# Minibinder substitutions against a Legionellaceae HAD-IB family hydrolase

Target hydrolase: MKNVVDVIAVFDFDGTITSKSTTLPFLKFLDEQNFLYKFLSKFYIVAGYQLHLIHIDTMNRIISKSFFKGLHQDYLYSMGQLFNQRIIPKLLRPLALQKLHWHKSQGHTCILASSAFNIYIDDWALNNGFDGVVSTRVAFDAHGIATGDLVGKSCNGDEKLRRTLELIGTEAQIIHAYGDTSGDVPLLNHATYPHYRCF

Starting 80-residue minibinder: GVEELYKMVEEAKTKEEFERLYSKLVERLRRQGLDDSPLAKRLFRAYLRAKIAADSPVPNERNIEYIKEFRRVAKEVLSQ

Predicted structure:
């Protein structure tokens, strides 16, 4: 069965659209007074992640418990919006934005597929020309309080591809994918035209 | 019929309801030979945005407008 077919371009965010990861900058922005203490108290986990000994999902769950747990969703999304306004513009790669604008000018569908937390990246994506976004989801209880957990797995690797196809439809063809790390490999391998570290 | 589809357009609120509505609208466009048209592409993008909007836990003017836009494009499809 033939779906409505459009050229679909999927972009990773950290290291692809941005010059570096936005995660630590976001955590510092969110809790500047306690950031250094929290970072140093977890230095073995940060080091383990940097040495590829700790999976990104483990790191993201630790982040969620340390920085998000107990905060109300309205506050977290508000801080995400401020971060997007004040900090993200400084990190954007001009060539990546130019490529996004080219796809939009051609009438292509543009999806952001990111391991970044939804509390900031979802709004950034939709406010900056993307037609959809998949991201790592912070869990909230019935009162809107972050539980310290995630909804499902972090949006990385196979899960990034799975969630992208869930969003756009399993029969949709990803024509272009833009990525820069091993977490993008399944997405890049699936795409007709993979673009690795091209910005 | 078409009146049932117009009702679905006005009543859909959840991600699952938007998915069901979208499927019916695509089939209608396909029967009319319009499944590769600019209208079909606009419907797809509006659909994606409406799905993301339906999943958001916080009030947002952008998300309300995305749902309204999907309804507007859906009605355009039904008027073909």

The site ran from the target's N-terminal residues, past the acidic Asp6 and Asp131 and the hydrophobic Leu126, Val133 and Leu167, to a helix bearing Gln73 and Tyr77. The binder's third helix made most of the starting contacts, assisted by the following loop and the second and fourth helices. Every structure and binding effect described here was computed rather than measured.

## Round 1: Phe44 to Met and Pro57 to Val

Carrying Phe44 to Met and Pro57 to Val, the binder was predicted to bind far worse than the starting design, which remained the current lead. In the third helix, Phe44 had rested against target Ile8, Thr109 and Ile168; methionine kept only Thr109. In the loop, valine lost proline's packing against target Gln73 and Tyr77 and its backbone hydrogen bond to Gln73. Either loss could have been responsible.

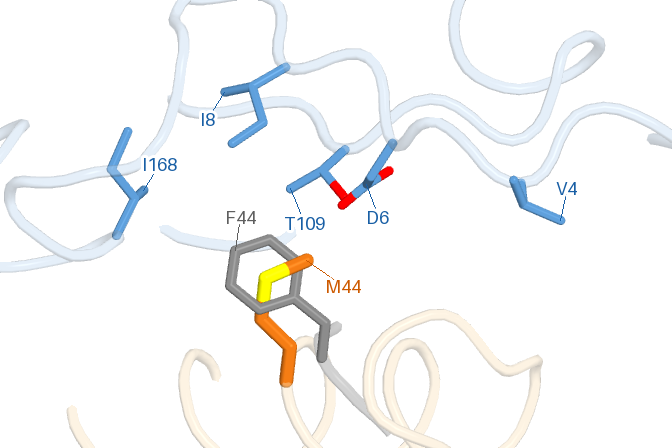
Phe44 to Met is shown with the old side chain gray, the new one orange and target residues, including Ile8, Thr109 and Ile168, blue. The close-ups each come from a single predicted structure, whose polar contacts are dashed; the text goes by what most predictions agree on, which may be fewer bonds.

## Round 2: Arg30 to Lys

The Arg30 to Lys variant was modelled as equivalent in binding to the current lead and was set aside. This second-helix arginine had hydrogen-bonded to the backbone of target Lys2, which the shorter lysine only grazed. That bond apparently contributed little.

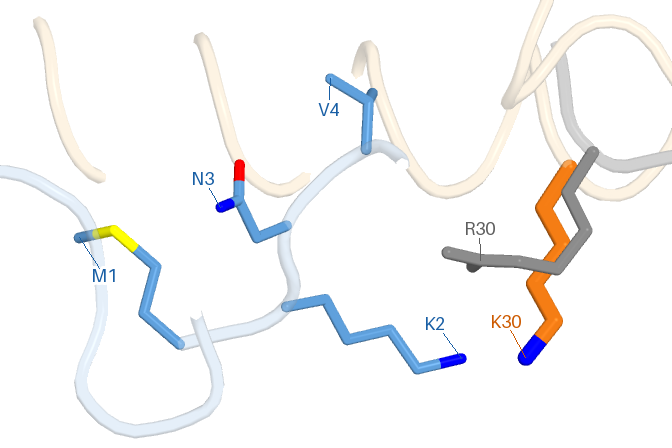
Arg30 to Lys appears beside target Met1 through Val4.

## Round 3: Lys51 to Leu and Arg62 to Ser

Introducing Lys51 to Leu and Arg62 to Ser decreased predicted affinity, and neither was kept. Leucine could not replace lysine's hydrogen bond to the backbone of target Leu167. In the fourth helix, the small serine gave up arginine's salt bridge to target Asp123, hydrogen bond to Asn127 and packing against Leu126. The two effects were not separated.

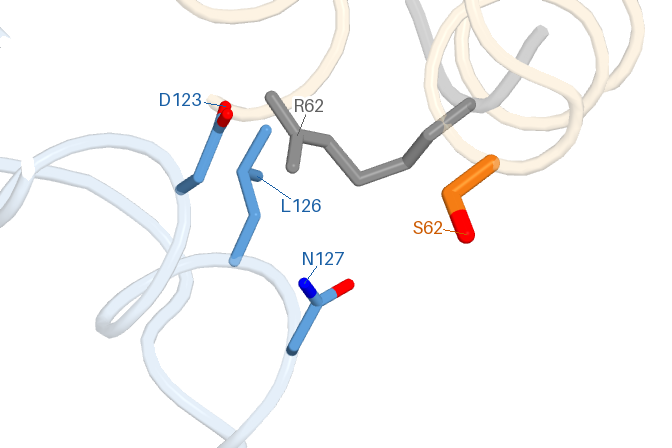
Arg62 to Ser is drawn with target Asp123, Leu126 and Asn127.

## Round 4: Ser56 to Leu

With Ser56 to Leu, the binder was predicted to bind better and became the current lead. The loop serine had made no lasting contact, whereas leucine lay against target Tyr77. Covering that aromatic surface probably outweighed losses elsewhere, including the hydrogen bond from binder Lys51.

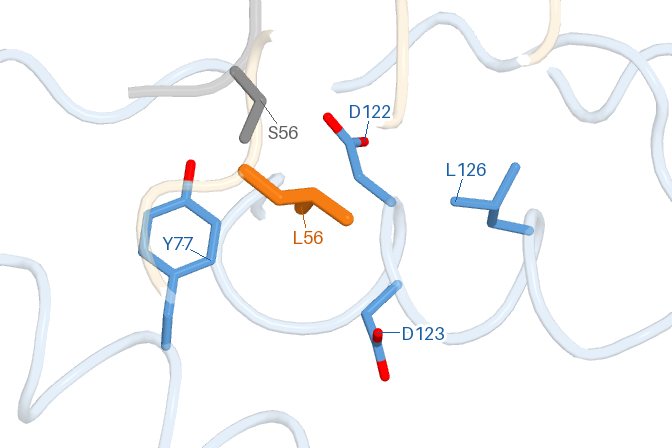
Ser56 to Leu appears with target Tyr77, Asp122, Asp123 and Leu126.

## Round 5: Phe44 to Tyr and Lys51 to Met

The variant combining Phe44 to Tyr and Lys51 to Met was a far weaker predicted binder than the current lead and was dropped. Tyrosine exchanged packing against target Ile168 for a hydrogen bond to its backbone. Methionine lost only lysine's marginal contact with target Leu167, so the likelier cause was the new hydroxyl in hydrophobic surroundings.

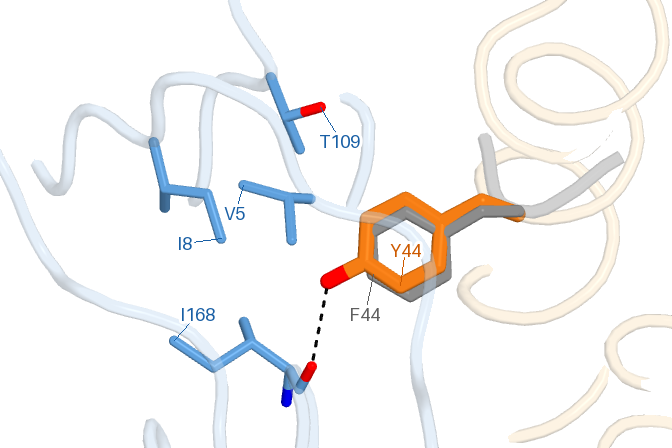
Phe44 to Tyr is shown among target Val5, Ile8, Thr109 and Ile168.

## Round 6: Phe44 to Asn and Asn60 to His

Introducing Phe44 to Asn and Asn60 to His sharply decreased computed affinity, and the current lead stood. Phe44 had contacted target Ile168, while the loop's Asn60 had only brushed target Gln81 and Asp123. The variant could not be placed reliably on the target, so its contacts offered no explanation.

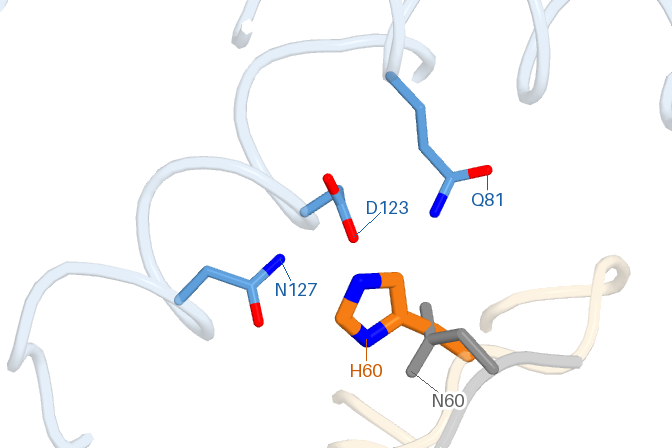
Asn60 to His is drawn with target Gln81, Asp123 and Asn127.

## Round 7: Lys41 to Val and Phe44 to Met

Carrying Lys41 to Val and Phe44 to Met, the binder was expected to bind like the current lead and did not replace it. Packing at position 41 moved from target Val4 to Asp6, and at position 44 from target Ile168 to Thr109. Methionine's acceptability here cast suspicion on Pro57 to Val in round 1, although the backgrounds differed.

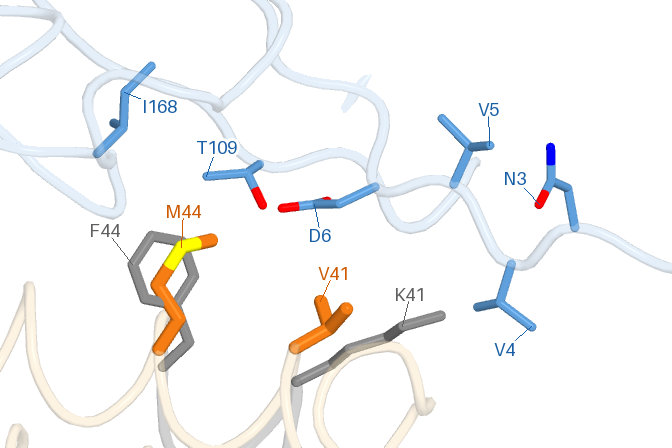
Lys41 to Val and Phe44 to Met appear with target Val4, Asp6, Thr109 and Ile168.

## Round 8: Arg49 to Gln and Ala53 to Leu

The variant with Arg49 to Gln and Ala53 to Leu was modelled as a weaker binder than the current lead and was discarded. In the third helix, Arg49 had held target Asp131 through packing, a salt bridge and a hydrogen bond between backbones. Glutamine retained only contact with target Leu126. Leucine met Leu126 more fully than alanine had, but the binder shifted on the target.

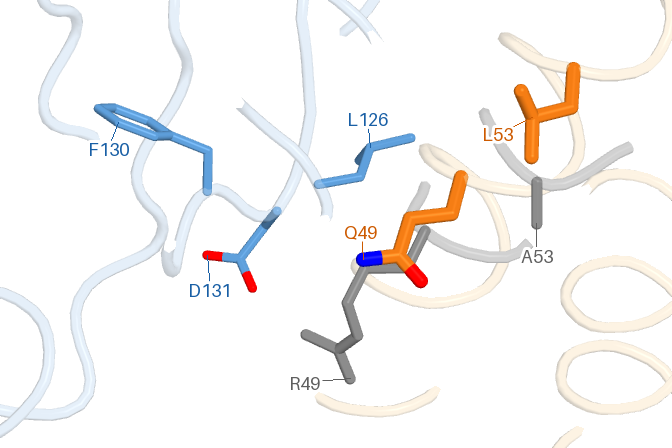
Arg49 to Gln and Ala53 to Leu are shown with target Leu126, Phe130 and Asp131.

## Round 9: Arg49 to Ala

Introducing Arg49 to Ala lowered predicted affinity, so arginine stayed. Alanine scarcely reached target Asp131, and the binder again shifted. This single substitution suggested that arginine anchored the helix at Asp131, a benefit worth its proximity to the like-charged target Lys104.

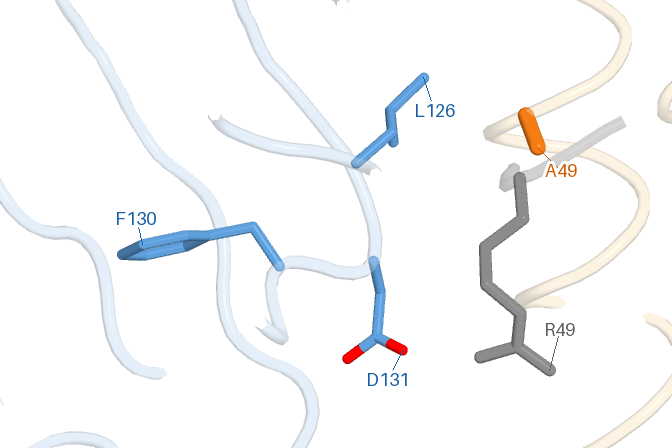
Arg49 to Ala appears beside target Leu126, Phe130 and Asp131.

## Round 10: Asp35 to Leu and Asn63 to Ser

Carrying Asp35 to Leu and Asn63 to Ser, the binder was computed to bind better, and both entered the current lead. Neither original residue had engaged the target consistently. The loop leucine now settled against target Lys2 and Asn3, while the fourth-helix serine only skimmed target Leu126. The added packing was a plausible cause, though neither substitution was tested alone.

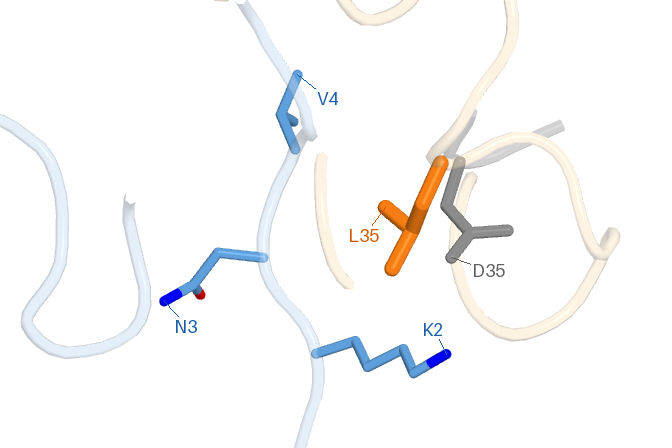
Asp35 to Leu is drawn with target Lys2, Asn3 and Val4.

## Round 11: Lys41 to Gly

The Lys41 to Gly variant matched the current lead in predicted binding and was not adopted. Lysine had leaned on target Asp6, whereas glycine made only slight contact with target Val4. This third-helix side chain seemed dispensable.

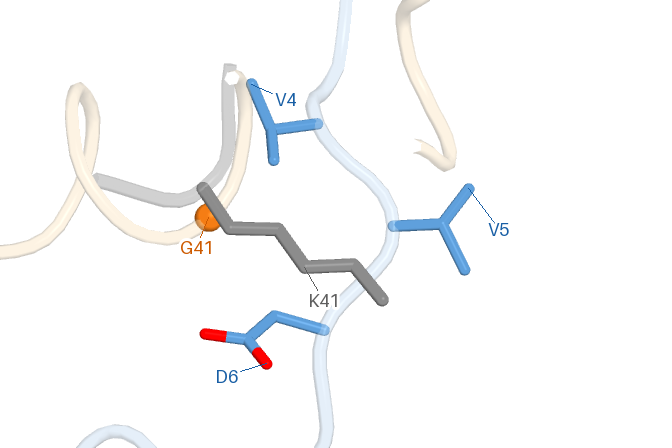
Lys41 to Gly is shown near target Val4, Val5 and Asp6.

## Round 12: Arg30 to Asp

Introducing Arg30 to Asp left modelled affinity about the same, and the current lead stood. Arginine's packing against target Met1 gave way to packing and a salt bridge with target Lys2. An ion pair near a chain end may have gained little over contact with water.

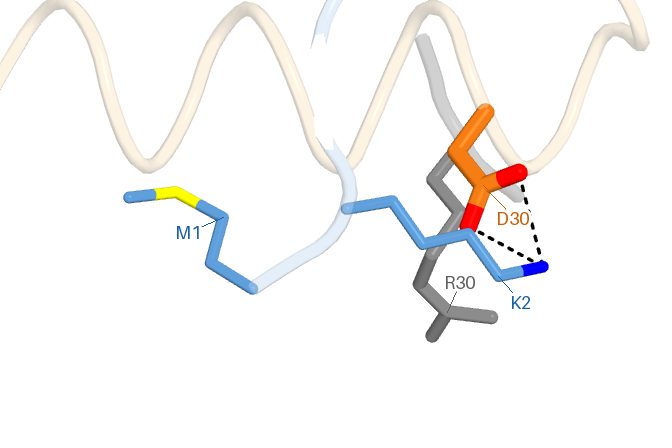
Arg30 to Asp appears with target Met1 and Lys2.

## Round 13: Lys51 to Tyr

With Lys51 to Tyr, the binder was predicted to bind like the current lead, which was retained. The ring lay against target Leu167, which lysine had hardly reached. Extra packing at this third-helix position apparently offered no net benefit.

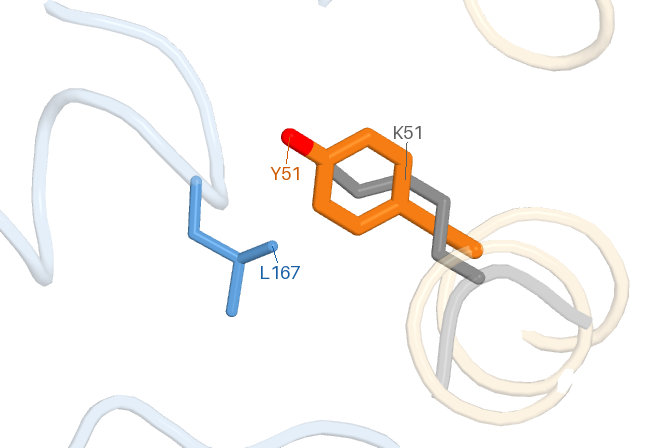
Lys51 to Tyr is drawn beside target Leu167.

## Round 14: Ala40 to Ser and Pro57 to Glu

The variant pairing Ala40 to Ser with Pro57 to Glu was a weaker predicted binder than the current lead and was dropped. Serine preserved alanine's contact with target Val4. Glutamate traded proline's packing against target Gln73 and Tyr77 for a salt bridge to Arg137. As in round 1, losing proline's fit or rigidity may have hurt, but a second substitution clouded the comparison.

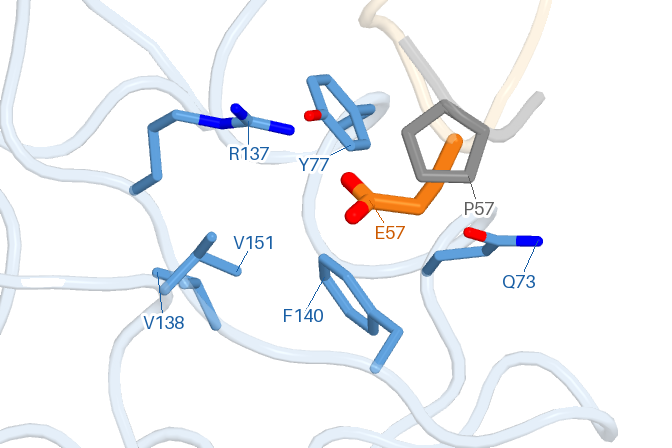
Pro57 to Glu is shown with target Gln73, Tyr77 and Arg137, with the old binder superimposed on the new pose.

## Round 15: Phe44 to Leu and Tyr66 to Ala

Introducing Phe44 to Leu and Tyr66 to Ala increased predicted affinity, and both joined the current lead. Phenylalanine had contacted target Val4, Ile8, Thr109 and Ile168, but leucine kept only Val4. Alanine largely gave up tyrosine's contact with target Leu126. These losses did not explain the gain. Elsewhere, binder Leu35 formed a backbone hydrogen bond with target Val5, and binder Asp36 packed against the same residue, so the smaller side chains may have let the interface settle differently.

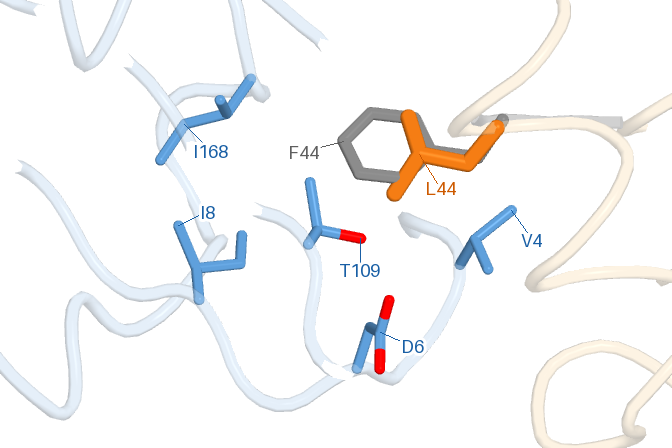
Phe44 to Leu appears among target Val4, Ile8, Thr109 and Ile168.

## Round 16: Arg62 to Ile

Carrying Arg62 to Ile, the binder was expected to bind like the current lead, and arginine stayed. Both side chains rested against target Leu126 and Asn127. Arginine's earlier salt bridge was already absent, so bulk seemed more relevant here than charge.

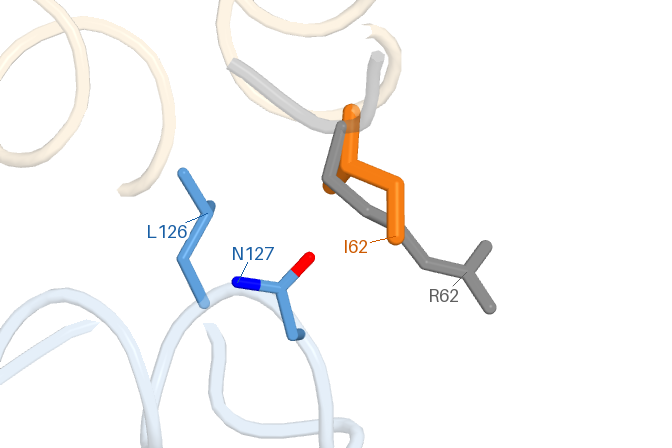
Arg62 to Ile is drawn with target Leu126 and Asn127.

## Round 17: Asp55 to Glu and Ser79 to Arg

The variant with Asp55 to Glu and Ser79 to Arg was computed to bind about as well as the current lead and was not kept. Either acid formed a salt bridge with target Arg137, and neither residue at position 79, near the binder's C-terminus, engaged the target.

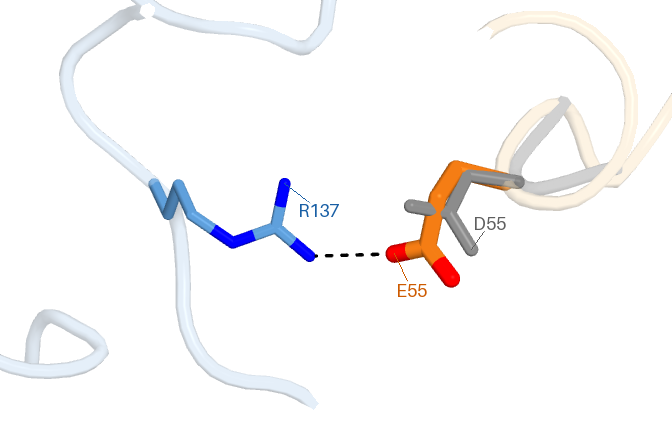
Asp55 to Glu is shown beside target Arg137.

## Round 18: Ile52 to Tyr

Introducing Ile52 to Tyr greatly decreased predicted affinity, so isoleucine stayed. From the third helix, it had nestled against target Asp122, Leu126, Gly132 and Val133. Tyrosine kept most of that packing and hydrogen-bonded to Asp122, but binder Arg49 lost its packing and backbone hydrogen bond with target Asp131. The larger ring probably disturbed that neighboring anchor.

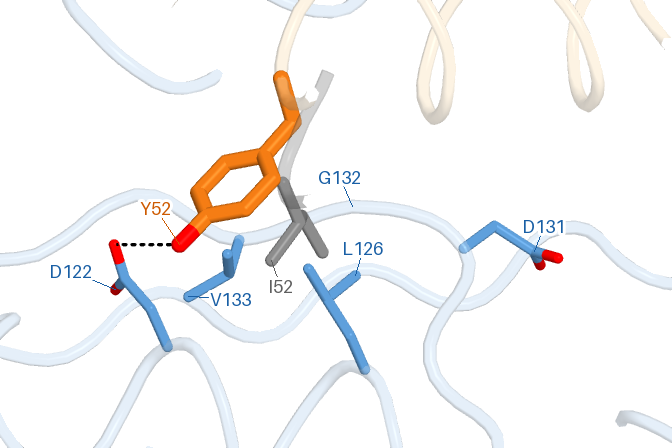
Ile52 to Tyr appears with target Asp122, Leu126, Asp131, Gly132 and Val133.

## The final design and the target's preferences

Best design overall: GVEELYKMVEEAKTKEEFERLYSKLVERLRRQGLLDSPLAKRLLRAYLRAKIAADLPVPNERSIEAIKEFRRVAKEVLSQ

It carried Asp35 to Leu, Phe44 to Leu, Ser56 to Leu, Asn63 to Ser and Tyr66 to Ala. It was predicted to bind far better than the starting design, with a confidently modelled interface.

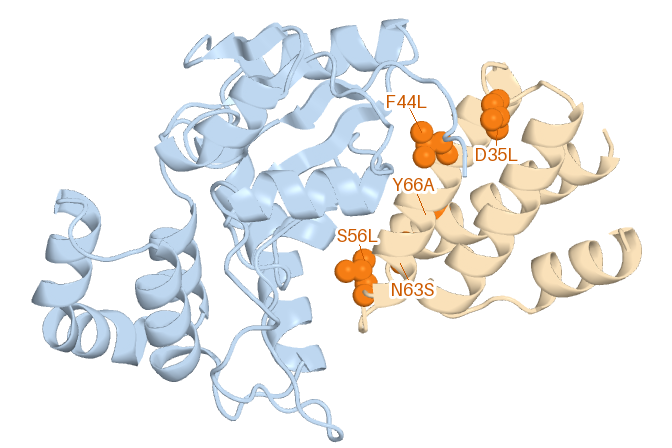
The whole complex shows the target in pale blue, the final binder in pale orange and side chains differing from the start as orange spheres.

The predictions favored a binder with arginine at 49 against target Asp131, a compact hydrophobic residue at 52 against target Leu126 and Val133, and leucine at 56 against target Tyr77. Single substitutions supported each preference. Paired substitutions pointed less firmly to leucine at 35, proline at 57, a nonpolar residue such as leucine at 44, and enough bulk at 62 to reach target Leu126. Binder Arg45 and Asp55 formed salt bridges with target Asp6 and Arg137, respectively, although removing those charges was never tested.

Binder positions 30, 41 and 51 accepted some changes without benefit. The predictions disfavored shortening Arg49 or placing tyrosine at 52 and, less certainly, putting polar groups at 44 or replacing Pro57, even when a new hydrogen bond or salt bridge came in exchange.